The target was the protein Abitram from Diptera.

Target sequence: MKTKSSEELSQFYYTPDLSSFVRDVRIPDITEEYDPVKSYPSVVDRFYTRYYFVRPEKKDEDHMVLVHSNRICLIGLSPKHVALQKGIASVTYDIGNYDRSKNQVSGKAKKGGMQLQPGTALALVKCIDGSEYKVVSSITGRLIEVNSRIVENPKMMESEGEGYVAIVLPRLDKVETIKASLMTEEQYNEFINQELDQ

Starting binder sequence: MSDLRELVEYLHPYAKRQVIYALKAFAKRQGDTPAGKEALEIAEELEKDPFSKLPPPDPEDPLAPLFARQGYKAAKKILKELKEKYS

Backbone model:
């Protein structure tokens, strides 16, 4: 069980070895035909569905969950998140007992990634005005990767695709339950409009 | 044939592209064997899917390596099954 789970997750951390099948025949990289002069459509618009994680007790601290058809999820802030309105000065993945940027630093425990619950803190965002906000997983799953680029450039968090905080993999049998626990884009827009009418 | 195609049916198109590349590399290594012929047939059938014509992923896109890894895994599954089928 543990070995199978670890083997199933290895694809998100390591490229499987095909050398016994292809020997010295090169397998082309999927990016080789990319032409940097051309303009290409956003991957987010083409392949992801936007969902939102809303907690009544955390007003204006909503998260965006981009769910890919292959169940990979990108976790980020809702565009309506108060931290984006205030301006983000810094981001850290080192949150007391855990540093999410070190998802594979421990040799014995590095495989499989960290197991997350919806409320599990992933990052701490500090705004220009000094206020701080925790970014949470929003979903149950395993941490695949964090976005180290937002540490170098917090302004990237304004972008829904490139500004992601973490990549999380839910269990295949939990994907529909997870979607049901989130607001769809239509539900979220209605929710925001109702709050504005207060 | 249809069973092996089902392994990749719901993959992201970029992961499918990686499967196509891997199966073609296997077919080239095999030459004129039954396993190599079937791998090539699967790859050619997948190329008829309009998703195979999508623009290539950006090399700097953080999702591109994940799609490639997914494709490698699916390809390895297919190739293992082909070798078992023709062993």
């Amino acid at each position: 069980m543990k070995t199978k789970s670890s083997e199933e997750l290895s694809q998100f951390y390591y490229t499987p070895d095909l050398s016994s099948f292809v020997r010295d025949v090169r397998i082309p990289d999927i990016t080789e035909e990319y032409d940097p002069v051309k303009s290409y459509p956003s991957v987010v618009d083409r392949f992801y569905t936007r969902y939102y994680f809303v907690r009544p007790e955390k007003k204006d601290e909503d998260h965006m969950v981009l769910v890919h058809s292959n169940r990979i999820c990108l976790i980020g802030l809702s565009p309506k998140h108060v931290a984006l309105q205030k301006g983000i000065a810094s981001v850290t993945y080192d949150i007391g007992n855990y540093d999410r940027s070190k998802n594979q630093v421990s040799g014995k425990a590095k495989k499989g990634g960290m197991q997350l619950q919806p409320g599990t803190a992933l990052a701490l965002v500090k705004c220009i005005d000094g206020s701080e906000y925790k970014v949470v997983s929003s979903i149950t799953g395993r941490l695949i990767e964090v976005n180290s680029r937002i540490v170098e450039n917090p302004k990237m968090m304004e972008s829904e695709g490139e500004g992601y905080v973490a990549i999380v993999l839910p269990r295949l049998d939990k994907v529909e339950t997870i979607k049901a626990s989130l607001m769809t884009e239509e539900q979220y827009n209605e929710f925001i409009n109702q709050e504005l009418d207060q | 044939m249809s069973d092996l195609r089902e392994l990749v049916e719901y993959l992201h198109p970029y992961a499918k592209r990686q499967v196509i590349y891997a199966l073609k590399a296997f077919a080239k290594r095999q030459g004129d064997t039954p396993a190599g012929k079937e791998a090539l047939e699967i790859a050619e059938e997948l190329e008829k899917d309009p998703f195979s014509k999508l623009p290539p992923p950006d090399p700097e896109d953080p999702l591109a390596p994940l799609f490639a890894r997914q494709g490698y895994k699916a390809a390895k599954k297919i190739l293992k099954e082909l070798k078992e089928k023709y062993s």

All structures and outcomes here were computed rather than measured, with each mutation judged by its predicted effect on the interface.

## Variant 1: Leu54→Glu

Leu54, in a binder loop, rested against the target's Arg46 and Phe47. With glutamate there, the variant ranked better and became the template for further mutations. Glu54 touched only Phe47, but the binder's Pro55 gained a backbone hydrogen bond to Arg46, and its Arg17 formed a salt bridge with target Glu33. The benefit may have come from these indirect changes.

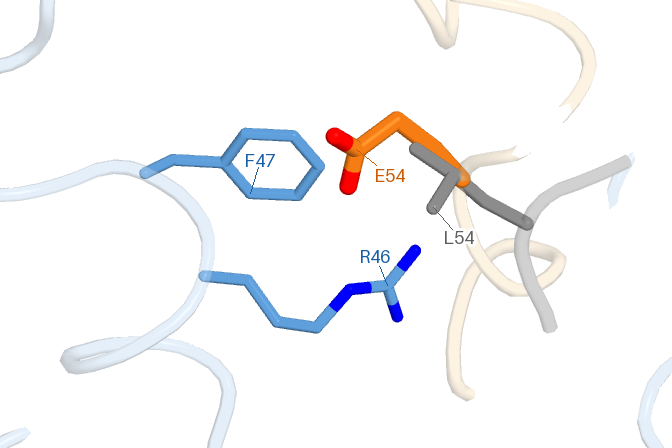
Leu54→Glu beside target Arg46 and Phe47, with the old side chain gray, the new one orange and target residues blue. Here and below, any dashes link polar atoms that lie close in one sampled model; the text follows the consensus of the predictions, so the two can differ.

## Variant 2: Ile42→Leu

Ile42, in the binder's third helix, had no stable contact with the target. Swapping it for leucine left the ranking essentially unchanged, and the template was kept. Leucine made no lasting contact either, so this conservative change probably went unfelt at the interface.

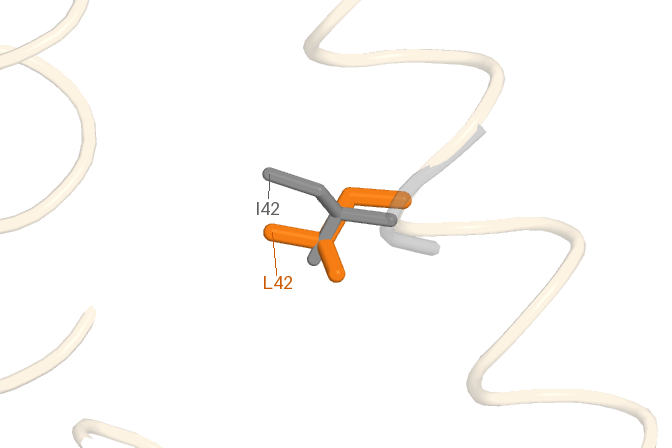
Ile42→Leu, with no target residue near enough to draw.

## Variant 3: Glu60→Arg

The binder's loop residue Glu60 had no consistent partner on the target. Reversing its charge was predicted to boost binding greatly, and the mutation joined the template. Arg60 hydrogen-bonded to target Tyr34 and lay against Glu162, an acidic neighbor likely to prefer a positive side chain. Nearby, binder Asp61 gained a hydrogen bond to target Tyr48, while binder Asp58 and Pro62 reached target Val43 and Leu74, respectively, suggesting that the whole loop fitted more closely.

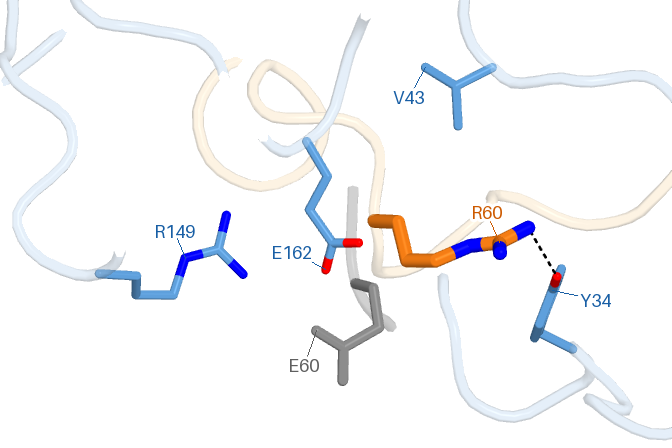
Glu60→Arg with target Tyr34, Val43, Arg149 and Glu162.

## Variant 4: Gln18→Pro

Gln18, in the binder's second helix, hydrogen-bonded to the backbone of target Pro28 and touched Ile30. The proline variant ranked far worse. Pro18 still met Ile30, but the hydrogen bond disappeared, as did the contact between binder Ala22 and target Ile27. Proline lacks the backbone NH that helical hydrogen bonding requires, so it probably distorted this helix.

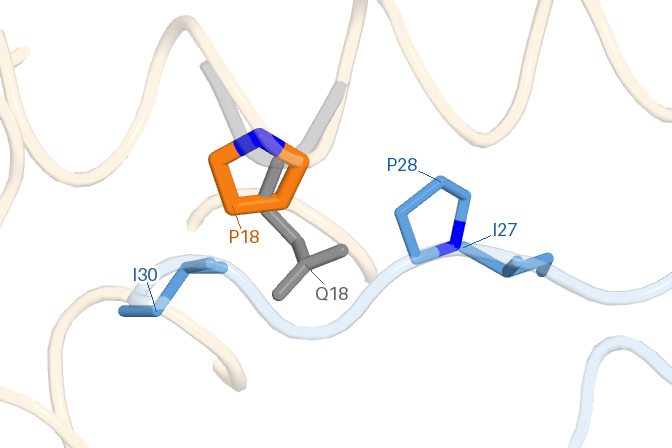
Gln18→Pro near target Ile27, Pro28 and Ile30.

## Variant 5: Ala25→Ile

Further along that binder helix, Ala25 nestled among the target's Val22, Val25 and Ile27. Isoleucine sharply diminished predicted binding. It touched Val25 and Pro28 in a shifted pose, and binder Tyr21 lost target Asp29 and Ile30. Although hydrophobic, the site apparently had too little room for a branched side chain.

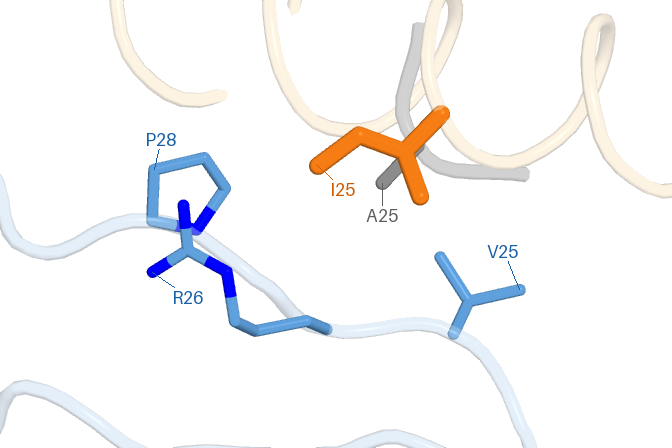
Ala25→Ile, with the old binder overlaid on the new pose, beside target Val25, Arg26 and Pro28.

## Variant 6: Arg29→Lys

Arg29, also in the binder's second helix, lay against target Val22, Arg23 and Val25, despite sharing Arg23's positive charge. Lysine ranked far below the template. It kept Val25 and hydrogen-bonded to the backbone of target Asp24, but gave up Val22 and Arg23. Arginine's broader packing seems to have outweighed any charge repulsion.

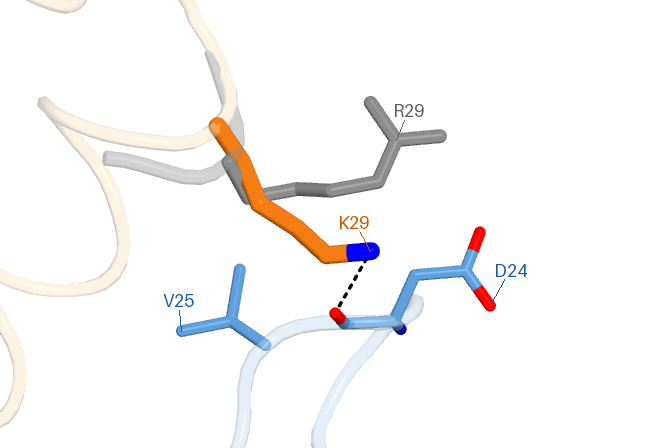
Arg29→Lys in an overlay of the binders, with target Asp24 and Val25.

## Variant 7: Ala68→Phe

Ala68, in the binder's fourth helix, only grazed target Ile30. Introducing phenylalanine made the ranking much worse. The ring merely brushed target Thr15, Asp29 and Ile30, while elsewhere binder Arg69 gained a salt bridge to target Glu145. The ring may have found no pocket to fill, but the contacts did not explain so large a drop.

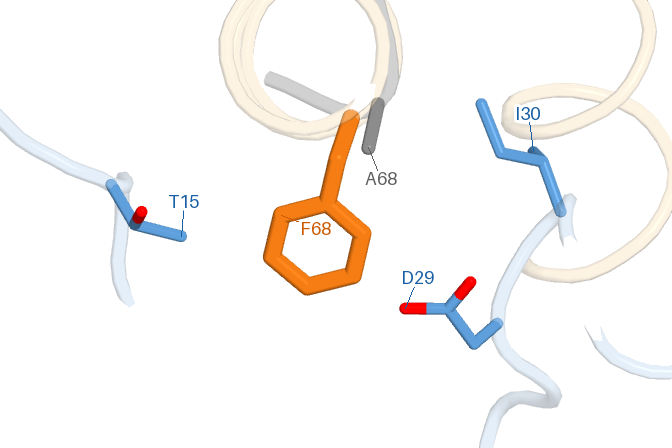
Ala68→Phe with target Thr15, Asp29 and Ile30.

## Variant 8: Ala64→Val

One turn earlier in the binder helix, Ala64 also made only glancing contact with target Ile30. Valine ranked better and was carried forward. It packed against Ile30, suggesting that a modest increase in hydrophobic bulk filled a gap. The gain came despite losses elsewhere, including the hydrogen bond from binder Gln18 to target Pro28, which was apparently dispensable.

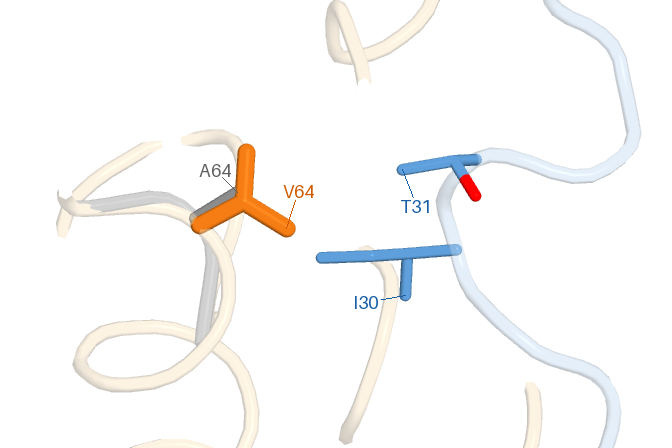
Ala64→Val next to target Ile30 and Thr31.

## Variant 9: Pro57→Gly

The binder's loop residue Pro57 sat against target Ile30 and Thr31. Predicted binding fell steeply with glycine. Gly57 made a backbone-to-backbone hydrogen bond with Ile30, but the ring's packing was gone, and binder Asp58 lost its hydrogen bond to target Tyr34. Glycine's flexibility probably loosened a loop that proline had held in shape.

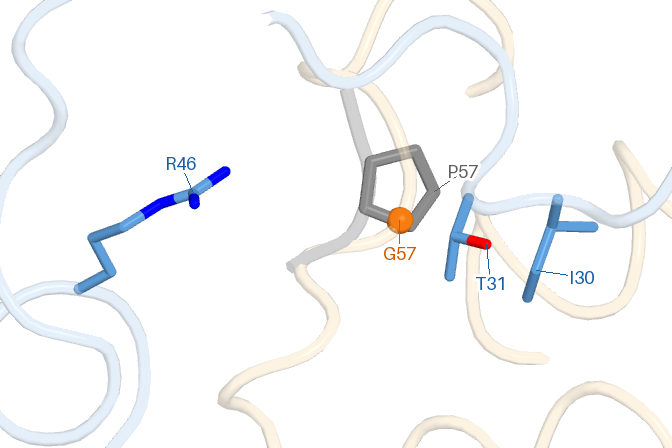
Pro57→Gly with target Ile30, Thr31 and Arg46.

## Variant 10: Asp61→Glu

In the same binder loop, Asp61 touched target Val43 and Tyr48 and hydrogen-bonded to the latter. Lengthening it to glutamate gave a variant that ranked far worse. Glu61 retained only Val43, which binder Asp58 no longer touched. Since the charge was unchanged, the extra methylene likely put the carboxylate out of position for Tyr48.

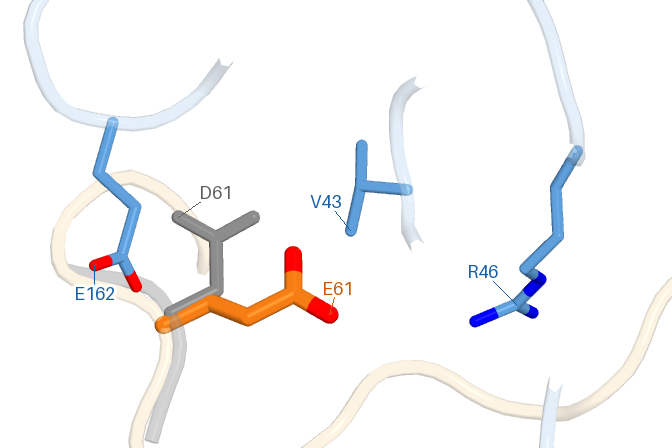
Asp61→Glu in an overlay of the binders, with target Val43, Arg46 and Glu162.

## Variant 11: Arg60→Asp

The template's Arg60 hydrogen-bonded to target Tyr34 and leaned on Glu162. Aspartate was predicted to diminish binding greatly. It lost the Tyr34 bond and placed a negative charge against Glu162. Both acidic residues tried here thus ranked far below arginine, consistent with a preference for a long, positive hydrogen-bond donor.

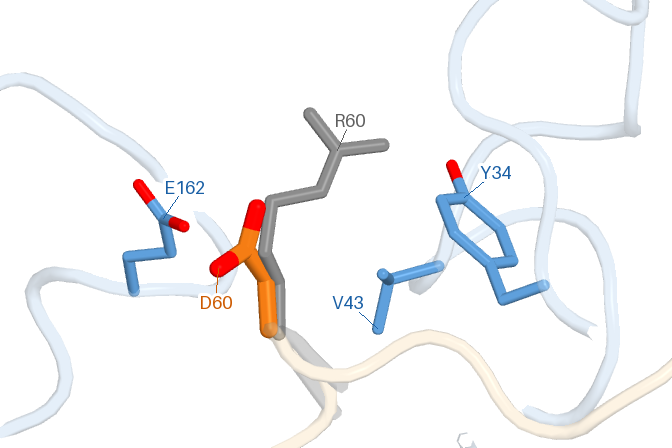
Arg60→Asp near target Tyr34, Val43 and Glu162.

## Variant 12: Arg17→Glu

From the binder's second helix, Arg17 contacted target Ile30 and formed a salt bridge with Glu33. This charge reversal ranked much worse than the template. Glu17 had no stable partner, the binder moved, and its Tyr21 came away from target Asp29 and Ile30. The salt bridge had probably helped anchor the helix on this acidic stretch.

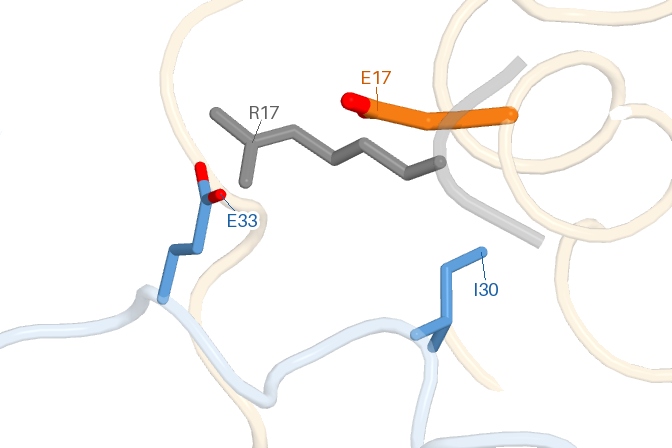
Arg17→Glu with target Ile30 and Glu33.

## Variant 13: Leu79→Ile

Leu79, in the binder's fourth helix, lay against target Phe21. Isoleucine ranked about the same, so the template kept leucine. The Phe21 contact persisted, suggesting that either hydrophobic shape could serve here.

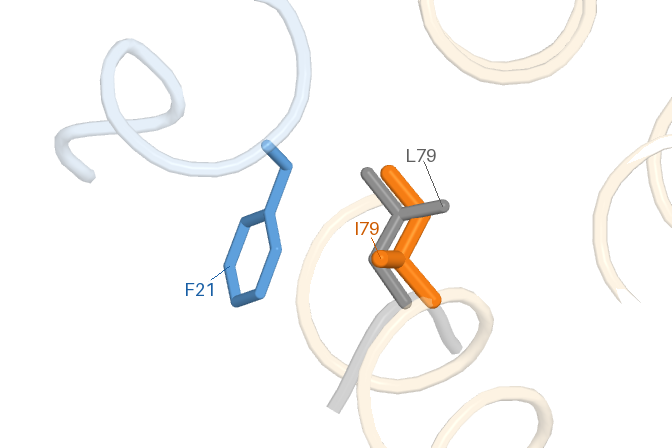
Leu79→Ile beside target Phe21.

## Variant 14: Asp61→Asn

Binder Asp61, the loop's link to target Val43 and Tyr48, was next changed to asparagine, which is similar in size but neutral. The ranking dropped sharply. Asn61 touched only Val43, and binder Pro55 and Pro56 lost their backbone hydrogen bonds to target Arg46. Together with the glutamate variant, this suggested that holding Tyr48 took both aspartate's length and its charge.

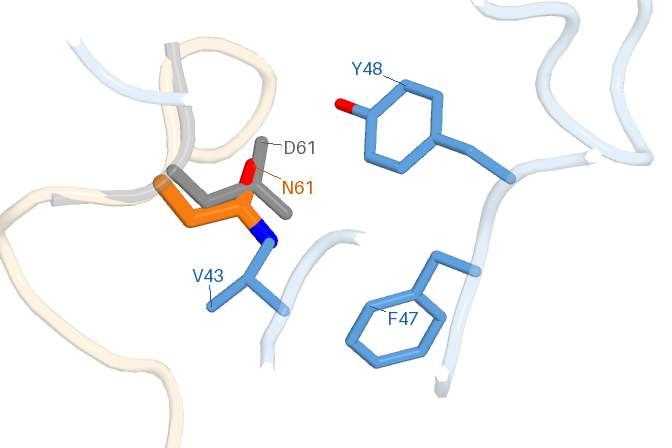
Asp61→Asn with target Val43, Phe47 and Tyr48.

## Variant 15: Tyr72→Met

Tyr72, in the binder's fourth helix, spanned target Thr15, Pro16, Leu18 and Ile27. The methionine variant ranked worse. Met72 lost Thr15 but kept the hydrophobic partners, so its flexible chain probably replaced only part of the surface that the broad ring had offered.

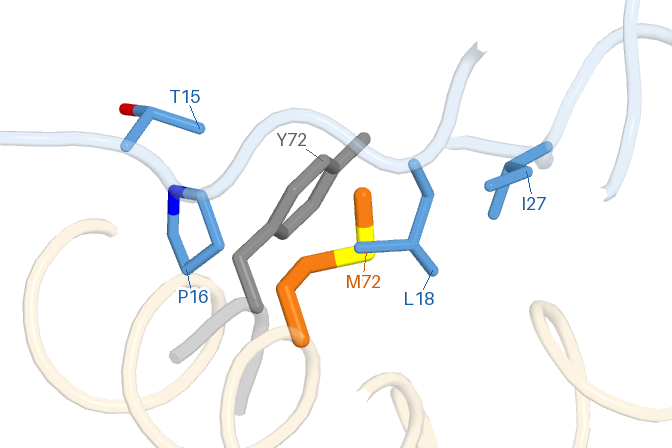
Tyr72→Met among target Thr15, Pro16, Leu18 and Ile27.

## Variant 16: Pro62→Leu

Pro62, just before the binder's fourth helix, rested on target Leu74 and Tyr164. With leucine, predicted binding was greatly diminished. The pose changed, Leu62 met target Met156 and Glu162 instead, and binder Asp61 lost its hydrogen bond to target Tyr48. Proline's compact, rigid ring had likely positioned its neighbors as well as making contacts of its own.

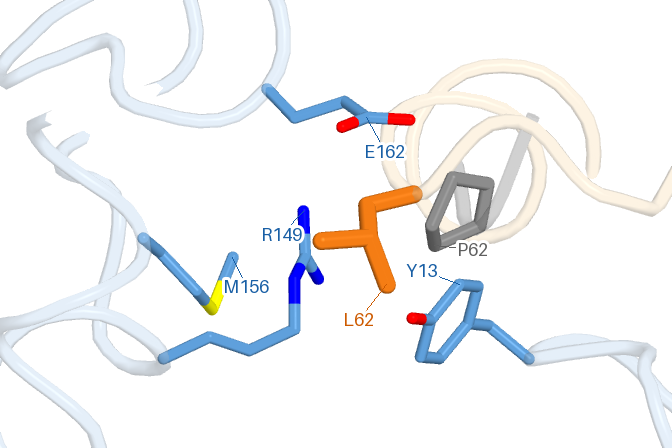
Pro62→Leu, with the old binder overlaid on the new pose, near target Tyr13, Arg149, Met156 and Glu162.

## Variant 17: Lys76→Tyr

Lys76, in the binder's fourth helix, hydrogen-bonded to the backbone of target Asp17 and lay along Leu18. Tyrosine ranked far worse. It traded both contacts for target Val22, and binder Arg69 lost its hydrogen bond to the backbone of target Gln11. A stiff ring probably could not reproduce lysine's combination of a flexible stem and a charged tip.

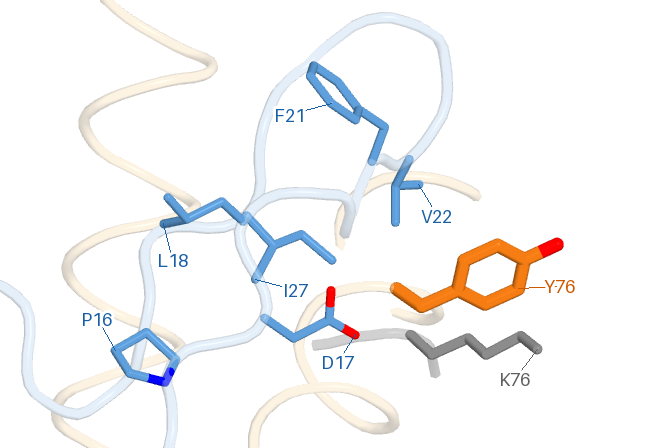
Lys76→Tyr with target residues including Asp17, Leu18, Phe21 and Val22.

## The final design and what the predictions favor

The best design was Leu54→Glu + Glu60→Arg + Ala64→Val. It ranked far better than the starting binder, and its interface was predicted with confidence.

Final sequence: MSDLRELVEYLHPYAKRQVIYALKAFAKRQGDTPAGKEALEIAEELEKDPFSKEPPPDPRDPLVPLFARQGYKAAKKILKELKEKYS

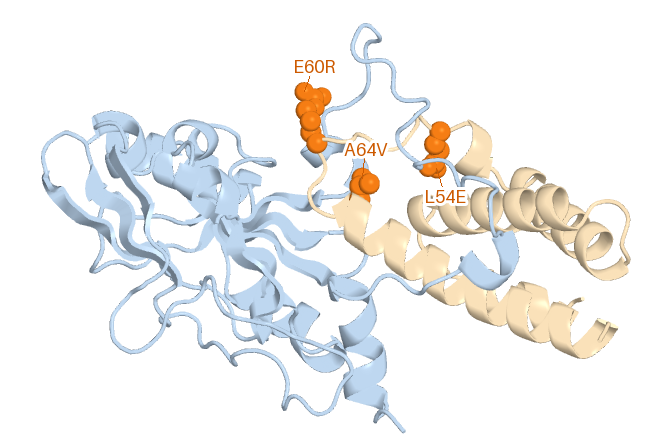
The final complex, with the target pale blue, the binder pale orange and the mutated side chains as orange spheres.

The predictions favored a binder with a precisely shaped loop and two helices lying against the target. In the loop, they favored prolines at 57 and 62, arginine at 60 facing target Tyr34 and Glu162, and aspartate at 61 for target Tyr48. Glutamate was preferred to leucine at 54, although it had no steady contact in the final complex.

In the second helix, the preferences were arginine at 17 for target Glu33, a small side chain at 25, and arginine at 29 across target Val22, Arg23 and Val25. In the fourth, they were valine at 64 against target Ile30, tyrosine at 72 over the patch around target Pro16, and lysine at 76 for the backbone of target Asp17. Either leucine or isoleucine at 79 suited target Phe21.

The predictions argued against acidic residues at binder positions 17 and 60, bulk at 25 and 68, proline at 18, and removal of the tested loop prolines. Even conservative swaps at 29 and 61 ranked far worse, so side-chain geometry there appeared to matter beyond charge alone.